# A two-helix minibinder on the head-tail connector protein

Leu175 is the residue that gives this site its character. It is an exposed leucine in a loop of the target, followed directly by Gly176, which has no side chain and so leaves its backbone open to a partner. The target is a phage gp6-like head-tail connector protein from Mesorhizobium, a member of a family that helps join the viral capsid to the tail. Around the loop lie helical residues of several kinds: a small apolar patch at Ala144 and Ala145, a charged Lys147, a greasy stretch at Leu151, Leu152 and Ala155, the polar pair His156 and Gln159, and a further helix carrying Glu178, Ala179 and Trp182.

The target sequence is: MLAPVRIEDPEDTPVSLDDVKLHCRVDFDDDDVLLEAFLDAATAHMEKMLDIALVTQTWRQDFDSFKCLRLVKGRAQSEGLVVEYWDSANAEQTLPGPTYRMLVDSVGPYVAIAPGSTWPQVYCRPDAVSVSYVAGSSPEGVPAALKAAILLHVAHLYQNREAVTVDAVSNFLPLGYEALIWPFKKVGL

The binder is a 92-residue minibinder that meets this surface mainly with two helices. The starting sequence is: GLSDEEIKELLKEEIKLFMAFLKYLRDELKKEGYSDEEIKAILKKVMINYLEELKKKGFDNYEEYYLFKKMVAAFDDMSFEEFEEYFYKEFR

The two are predicted to dock like this:
């Protein structure tokens, strides 16, 4: 499996700038650019740490075969799933939707062959099969504890903004962050 | 490094920050339709996990840790509003 690639960015943030300003006790606009940068960094950090999509976004995963089509991003949706492949003649093809379905096991979501269907043959290449899928939700659908952890993270960064650069955001996690995100961590890793 | 007095002050400010966002969590859970009983259980669990986080980082050598631990134990017998009032009286 090649590295997952985000192909459509979220169009919204899990919490609003107004919420960030409220909880950082900022009632002026001079630091809006800084607070937006901290929010984006805190959001990206959480998505990377939990391997999860918060707000609706689209991902692609490339595989060398149909053998094991495990989707890695948490909160993957079954609607909007697209499977493409390079056939034995090295020509690009799109599988019809009824050929496959998304199932969820104890590890997470994966793409399975539908009853009565078979996988086509593929050309021998590392990106022979591509799965594109939507993950995440509206901001309102983001779990409350994760929104709280993002806000806590941003407020901590803002309190310490003289010592913080955007590229060092992961080095300034507040006490309590782990307590809020713990139920969402993947088990057995 | 930091002196013990500086560490105590930083710990105190971190606990205050955590408490503010515990209130945010409580308010969001109410909006999502959780019962008061369910919310209380969730908040208690989050606070216990927070105390474990503090202990793992070595903050259980400071009186601020034990003061907050005592408050978390008392939460069982309080509403969240009573707990919030109690907290800000003690962590001035």
């Amino acid at each position: 499996m090649l590295a997952p690639v985000r192909i459509e960015d979220p169009e919204d943030t899990p919490v609003s700038l107004d919420d960030v300003k409220l909880h950082c006790r900022v009632d002026f606009d001079d630091d809006d650019v800084l607070l937006e940068a901290f929010l984006d960094a805190a959001t990206a950090h959480m998505e990377k740490m939990l391997d999860i999509a918060l707000v609706t976004q689209t991902w692609r995963q490339d595989f060398d075969s149909f053998k094991c089509l495990r989707l890695v991003k948490g909160r993957a949706q079954s609607e909007g799933l697209v499977v493409e492949y390079w056939d034995s003649a090295n020509a690009e093809q799109t599988l019809p939707g009824p050929t496959y379905r998304m199932l969820v096991d104890s590890v997470g979501p994966y793409v399975a062959i539908a009853p009565g269907s078979t996988w086509p043959q593929v050309y021998c290449r590392p990106d022979a099969v591509s799965v594109s899928y939507v993950a995440g939700s509206s901001p309102e659908g983001v779990p409350a504890a994760l929104k709280a952890a993002i806000l806590l993270h941003v407020a901590h960064l803002y309190q310490n903004r003289e010592a913080v650069t955007v590229d060092a955001v992961s080095n300034f996690l507040p006490l309590g962050y782990e307590a809020l995100i713990w139920p969402f961590k993947k088990v057995g890793l | 490094g930091l002196s013990d007095e500086e560490i105590k002050e930083l710990l105190k400010e971190e606990i205050k920050l955590f408490m503010a966002f515990l209130k945010y969590l409580r308010d969001e859970l109410k909006k999502e339709g959780y019962s008061d009983e369910e919310i209380k259980a969730i908040l208690k669990k989050v606070m216990i996990n927070y105390l474990e986080e503090l202990k793992k980082k070595g903050f259980d050598n400071y009186e601020e840790y034990y003061l907050f631990k005592k408050m978390v134990a008392a939460f069982d017998d309080m509403s969240f509003e009573e707990f919030e009032e109690y907290f800000y009286k003690e962590f001035r």

In the starting model, helix 1 of the binder lays Leu17, Phe21, Tyr24 and Leu25 along the target's helices, while its Glu28 forms a salt bridge with Lys147 and its Glu14 a hydrogen bond with His156. Helix 2 brings Tyr50, Glu53 and Leu54 to the Leu175 loop, joined by Phe59 from a binder loop. All structures and binding outcomes described here are computed estimates; none has been measured. Each variant is compared with the baseline, meaning the best design so far.

## Helix 1 at position 15 and the Ala179 edge

The first variant carries the mutation Ile15Met. Flag on Ile15Met: possible affinity gain, by prediction, and it becomes the baseline. Position 15 lies in helix 1 of the binder, and neither the isoleucine nor the methionine makes a steady contact with the target. The one new contact comes from the neighbouring Glu14, whose side chain now hydrogen-bonds to the backbone of the target's Leu175. The swap keeps the side chain apolar, so any benefit is presumably indirect, and the contacts do not establish how it arises.

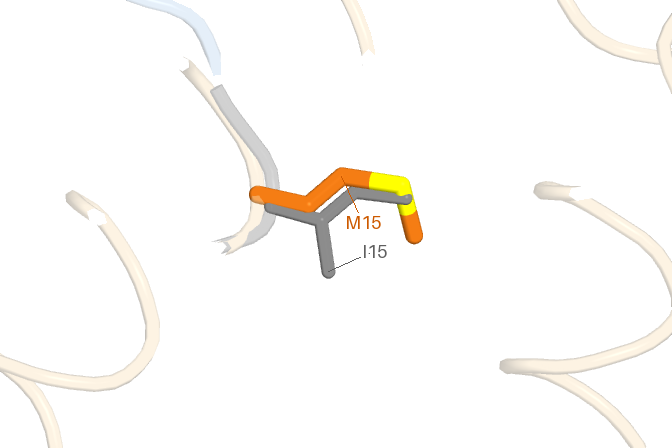
Close-up of Ile15Met, with the old side chain in gray and the new one in orange; target residues are blue in these views, but none is close enough to be drawn here. The close-ups each come from a single predicted structure, whose polar contacts are dashed; a bond that most other predictions lack is treated as absent in the text.

The next variant is Asn49Arg, in helix 2 of the binder. With Asn49Arg, the association of this binder with the target seems to improve in the predictions, and the mutation is kept. Asn49 rests against Ala179 of the target. Arg49 keeps that contact and also reaches Trp182, which the shorter asparagine does not touch. The extra contact with a large aromatic residue is a plausible source of the gain.

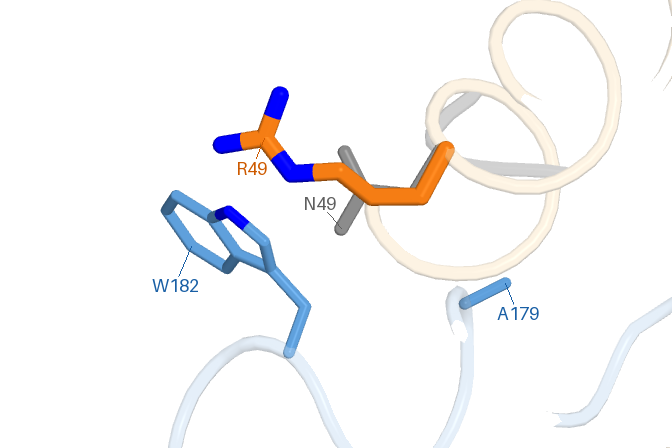
Close-up of Asn49Arg beside the target's Ala179 and Trp182.

## The His156 face and the Glu178 end

Leu17Gln changes a helix 1 residue of the binder. Introduced into the baseline, Leu17Gln produces a large predicted loss in binding to the target, and it is not carried forward. Leu17 packs against Leu152, Ala155 and His156. Gln17 keeps only Leu152 from that set and adds a hydrogen bond to Gln159. Elsewhere, Glu14 loses its hydrogen bond to His156, and Glu53 gives up Leu175 and the backbone of Gly176 and comes close to Glu178, a like charge. A polar side chain probably suits this largely apolar contact poorly, and one new hydrogen bond does not appear to compensate.

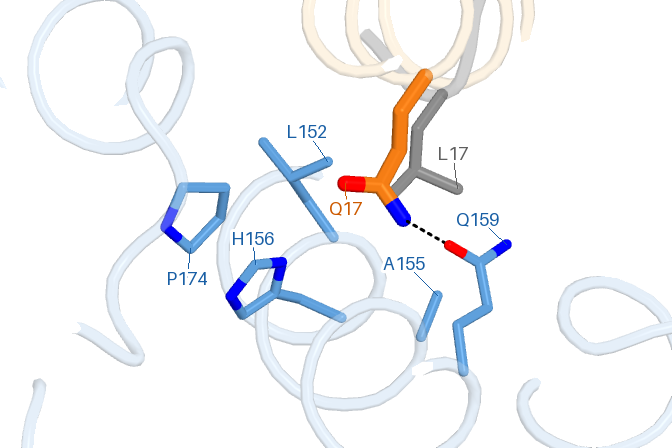
Close-up of Leu17Gln with the target's Leu152, Ala155, His156, Gln159 and Pro174.

Glu13Gln/Lys56Arg places one mutation in each helix of the binder. Taken together, the two may well bind the target more tightly than the baseline, according to the model, and both are retained. Glu13 has no steady contact, and Gln13 only just reaches Gln159. Lys56 is likewise unengaged, whereas Arg56 forms a salt bridge with Glu178. That pairing of opposite charges is the more substantial new contact, but the mutations are not tested separately, so the gain belongs to the pair.

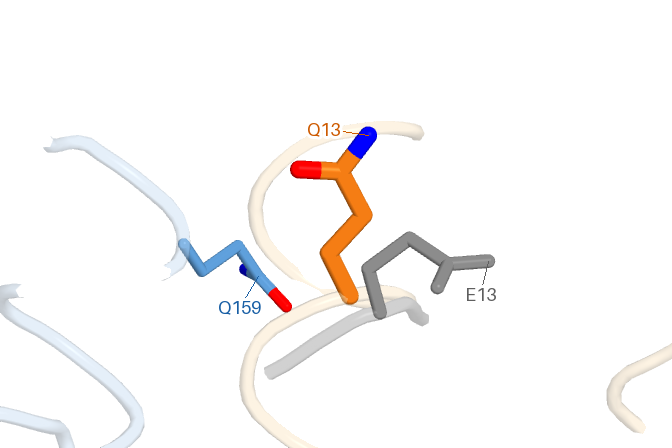
Close-up of Glu13Gln near the target's Gln159.

## The Gly176 loop and the Leu152 surface

The following variant is Glu32Asp/Tyr50Phe. Flag on Glu32Asp/Tyr50Phe: possible affinity gain, again a prediction, and the pair enters the baseline. Residue 32, in helix 1 of the binder, grazes Ala144 both before and after the change and keeps its negative charge. Residue 50, in helix 2, packs on Leu175 and Gly176 as either tyrosine or phenylalanine. The contacts therefore do not explain the improvement, and neither mutation can be given the credit on this evidence.

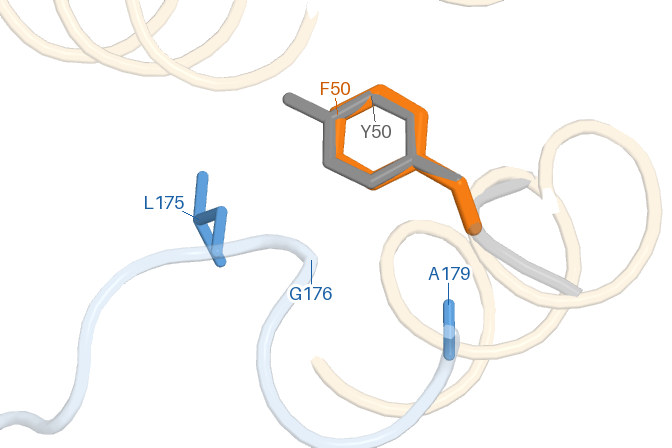
Close-up of Tyr50Phe against the target's Leu175, Gly176 and Ala179.

Phe21Ala removes a large aromatic side chain from helix 1 of the binder. With Phe21Ala, the association of this binder with the target is predicted to improve, and alanine stays. This happens although contacts disappear: Phe21 touches His23, Leu151, Leu152 and Ala155, while Ala21 keeps only Leu152. Nearby, Tyr24 leaves His23, and Leu17 exchanges Leu152 for Gln159. The contact pattern alone would not suggest a gain. One tentative reading is that the bulky ring is crowded here and a small apolar residue fits more easily.

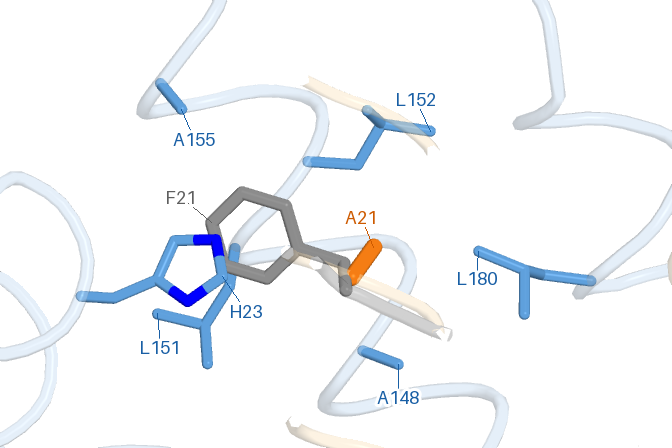
Close-up of Phe21Ala with the target's His23, Ala148, Leu151, Leu152, Ala155 and Leu180.

## The Leu175 loop under helix 2

Glu53Asp shortens an acidic side chain in helix 2 of the binder. Introduced into the baseline, Glu53Asp produces no net change in predicted binding, and Glu53 remains. Glutamate packs on Leu175 and hydrogen-bonds to the backbone of Gly176; aspartate, with the same charge but less length, makes only a marginal contact with Gly176. The visible loss of contact has no clear counterpart in the outcome, which suggests that these interactions contribute modestly.

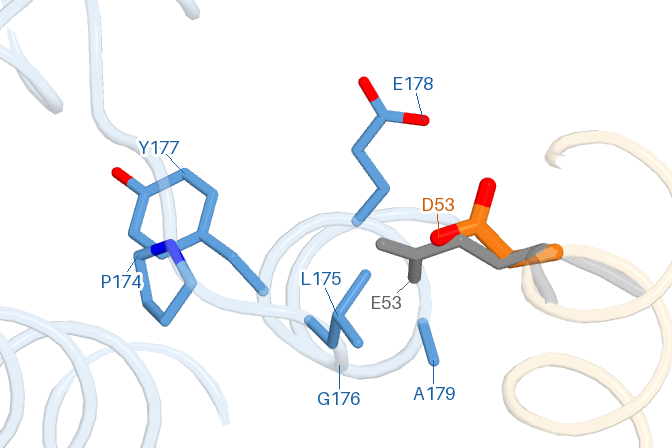
Close-up of Glu53Asp facing the target's Pro174, Leu175, Gly176, Tyr177, Glu178 and Ala179.

Phe50Leu replaces an aromatic residue with a smaller apolar one. Taken alone, the Phe50Leu variant may well bind the target as tightly as the baseline, as far as the model can tell, and the baseline keeps Phe50. Leu50 still packs on Leu175 but leaves Gly176, and Phe59 of the binder loses its own contact with Leu175. Arg49 gains a hydrogen bond to the backbone of Ala179. The apolar contact with Leu175 survives the change, which may be why the result holds.

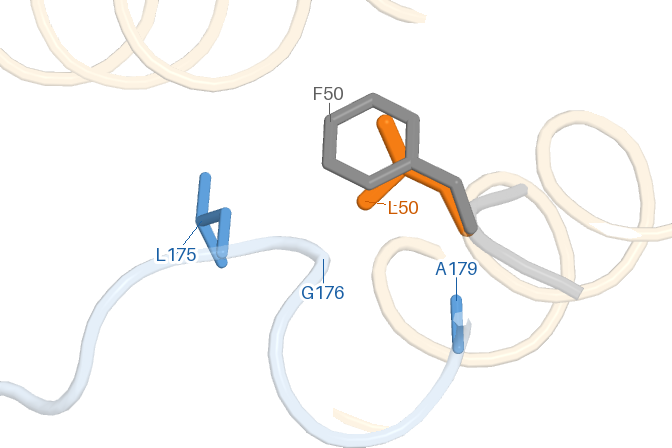
Close-up of Phe50Leu with the target's Leu175, Gly176 and Ala179.

Leu54Ile alters the shape of an apolar side chain in helix 2 while leaving its size almost unchanged. Flag on Leu54Ile: possible no-op for affinity, in computed terms, so Leu54 stays. Leu54 packs on the target's Leu175, whereas Ile54 meets it only lightly, and Phe59 again falls out of contact with the same residue. Since both side chains are apolar and similar in bulk, the surface may tolerate either.

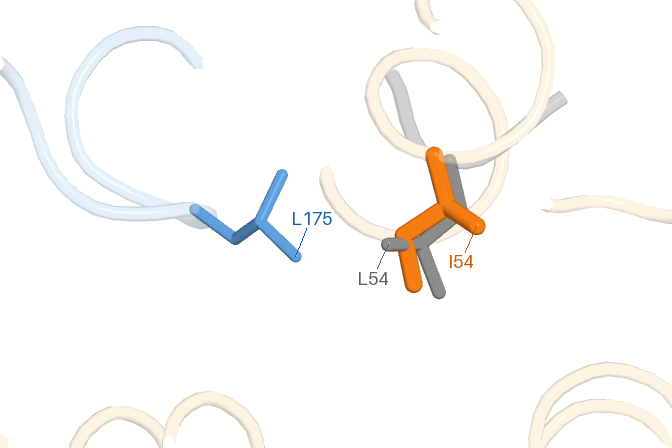
Close-up of Leu54Ile beside the target's Leu175.

Phe50Tyr restores the hydroxyl group at position 50. With Phe50Tyr, the association of this binder with the target seems to hold in the predictions, and phenylalanine is retained. Both aromatic rings pack on Leu175 and Gly176. The hydroxyl appears to matter little in this setting, so the earlier gain of Glu32Asp/Tyr50Phe cannot simply be assigned to its removal.

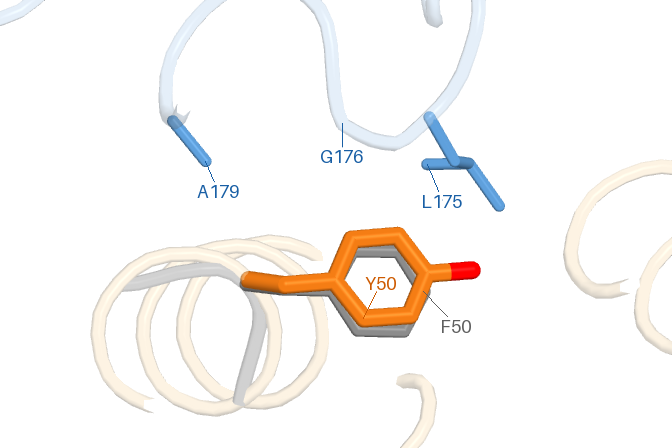
Close-up of Phe50Tyr against the target's Leu175, Gly176 and Ala179.

Glu53Asn takes away the negative charge at position 53 as well as some length. Introduced into the baseline, Glu53Asn produces no net change in modelled binding to the target, and Glu53 is kept. The contacts of glutamate with Leu175 and the backbone of Gly176 give way to slight ones with Glu178 and Ala179. Together with Glu53Asp, this suggests that neither the length nor the charge of Glu53 is critical to the prediction.

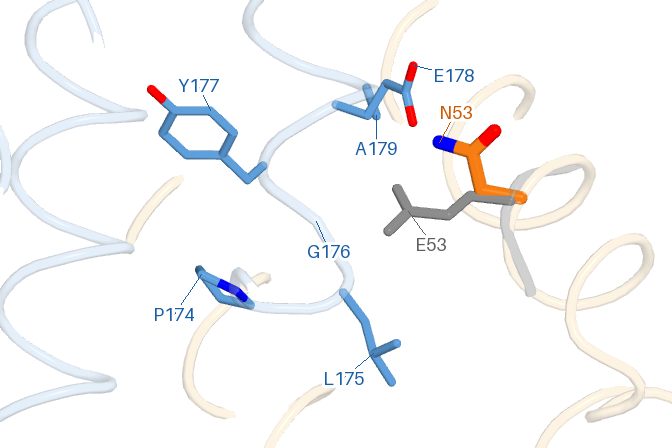
Close-up of Glu53Asn near the target's Pro174, Leu175, Gly176, Tyr177, Glu178 and Ala179.

## His156, Trp182 and the apolar face of helix 1

Glu14Gln neutralises a helix 1 residue of the binder with almost no change in size. Taken alone, the Glu14Gln variant may well bind the target as tightly as the baseline, by computed estimate, and Glu14 remains. Both side chains hydrogen-bond to His156 and to the backbone of Leu175, and both pack on Leu175. Gln14 adds Pro174, and the neighbouring Gln13 now packs on Gln159. The preserved hydrogen bonds offer a reasonable explanation, since glutamine can make them without a charge.

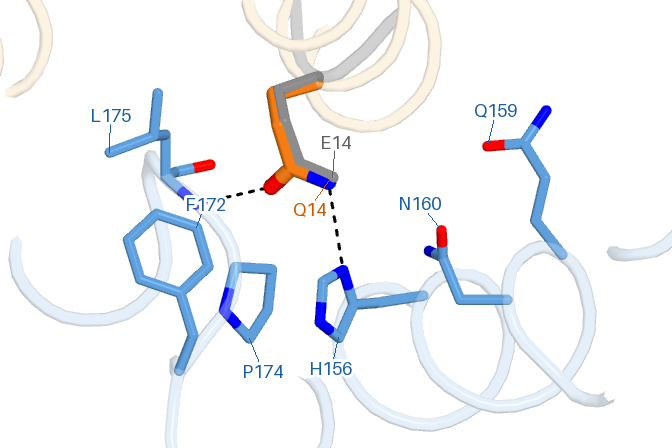
Close-up of Glu14Gln with the target's His156, Gln159, Asn160, Phe172, Pro174 and Leu175.

Arg49Ser puts a small polar residue in place of the arginine in helix 2. Flag on Arg49Ser: possible no-op for affinity, as predicted, and Arg49 stays in the baseline. Arginine packs on Ala179, Trp182 and Pro183. Serine keeps Ala179, loses Pro183 and forms a hydrogen bond to Trp182. Contact with the tryptophan thus persists in another form, which may account for the even result.

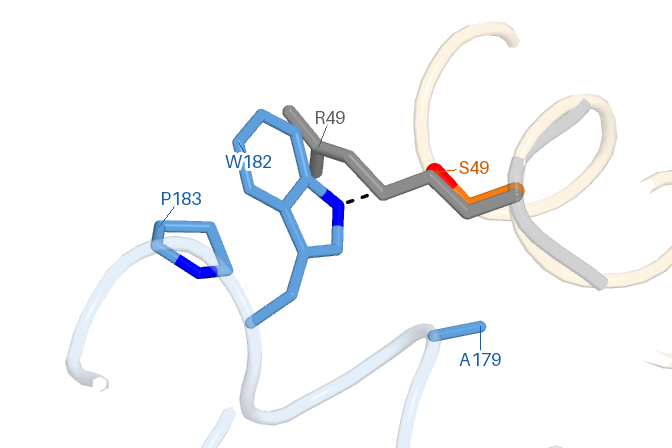
Close-up of Arg49Ser beside the target's Ala179, Trp182 and Pro183.

Leu17Trp/Phe50Gln changes both helices at once. With Leu17Trp/Phe50Gln, the association of this binder with the target seems to deteriorate in the predictions, and the pair is dropped. Trp17 holds Ala155, adds His23 and Cys24, and hydrogen-bonds to Gln159, but no longer packs on His156. Gln50 keeps Leu175 and hydrogen-bonds to the backbone of Gly176, while Glu53 loses both of its contacts in the loop. Phe59 picks up Phe172. A bulkier residue at 17 and a polar one at 50 could each be unfavourable, but the pair does not show which is responsible.

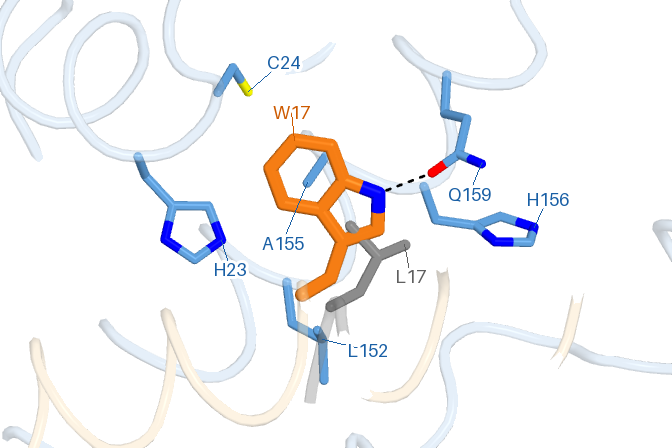
Close-up of Leu17Trp with the target's His23, Cys24, Leu152, Ala155, His156 and Gln159.

## The alanine patch and the Trp182 edge

Leu25Tyr enlarges a helix 1 residue of the binder that faces small target side chains. Introduced into the baseline, Leu25Tyr produces no net change in predicted binding to the target, and Leu25 is retained. Leucine packs on Ala144 and Ala145; tyrosine keeps both and extends to Ala148 and Leu180. Glu28 also gains a contact with Ala144, while Leu29 loses its own. The broader contact brings no predicted advantage, perhaps because leucine already covers the patch adequately.

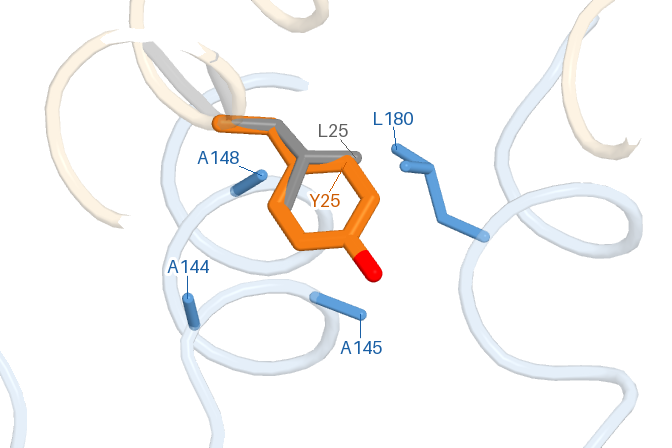
Close-up of Leu25Tyr over the target's Ala144, Ala145, Ala148 and Leu180.

Arg49Trp exchanges a charged side chain in helix 2 for a large aromatic one. Taken alone, the Arg49Trp variant may well bind the target as tightly as the baseline, on the model's estimate, and Arg49 remains. Both residues pack on Ala179, Trp182 and Pro183, so the shared contacts are consistent with the unchanged result. A positive charge does not seem essential here.

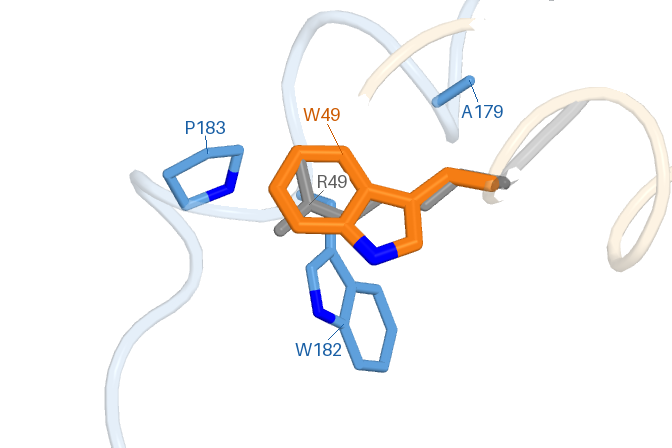
Close-up of Arg49Trp against the target's Ala179, Trp182 and Pro183.

## The assembled interface

The best design overall is the baseline reached with Phe21Ala. It combines Ile15Met, Asn49Arg, Glu13Gln, Lys56Arg, Glu32Asp, Tyr50Phe and Phe21Ala, and it is predicted to be far better than the starting design. Its sequence is: GLSDEEIKELLKQEMKLFMAALKYLRDELKKDGYSDEEIKAILKKVMIRFLEELKRKGFDNYEEYYLFKKMVAAFDDMSFEEFEEYFYKEFR

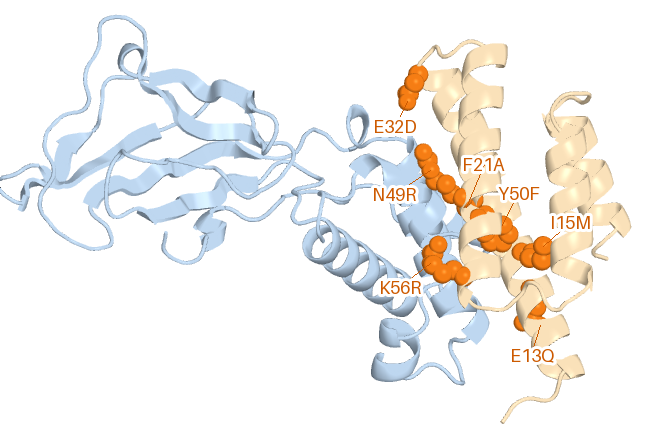
The whole final complex, with the target in pale blue, the binder in pale orange, and the side chains that differ from the start shown as orange spheres.

## What this target wants from a binder

The predictions favor an apolar core flanked by polar and charged contacts. At position 17, leucine is the best residue tried: glutamine is far worse, and tryptophan is worse in combination with Phe50Gln, so the case against tryptophan is less certain. At position 21, small alanine is preferred to phenylalanine, a warning that more contact does not guarantee a better prediction. Position 25 accepts leucine or tyrosine over the alanine patch.

Around Leu175, position 50 should be apolar or aromatic, since phenylalanine, tyrosine and leucine perform alike; glutamine is doubtful, having been tried only beside Leu17Trp. Position 54 takes leucine or isoleucine. Position 53 is permissive, with glutamate, aspartate and asparagine about equal.

At the edges, position 14 suits a side chain that can hydrogen-bond to His156 and the backbone of Leu175, whether glutamate or glutamine. Position 49 is predicted to benefit from contact with Trp182, which arginine, serine and tryptophan all make and the original asparagine does not. Arginine at 56 offers a salt bridge to Glu178, although its benefit is known only together with Glu13Gln. The salt bridge between Glu28 and Lys147 is present from start to finish but untested, as are the contacts of Phe18, Tyr24 and Phe59, so keeping them is a cautious choice rather than a demonstrated need. Above all, the predictions advise against placing a polar residue at position 17 and against assuming that a larger side chain will bind better.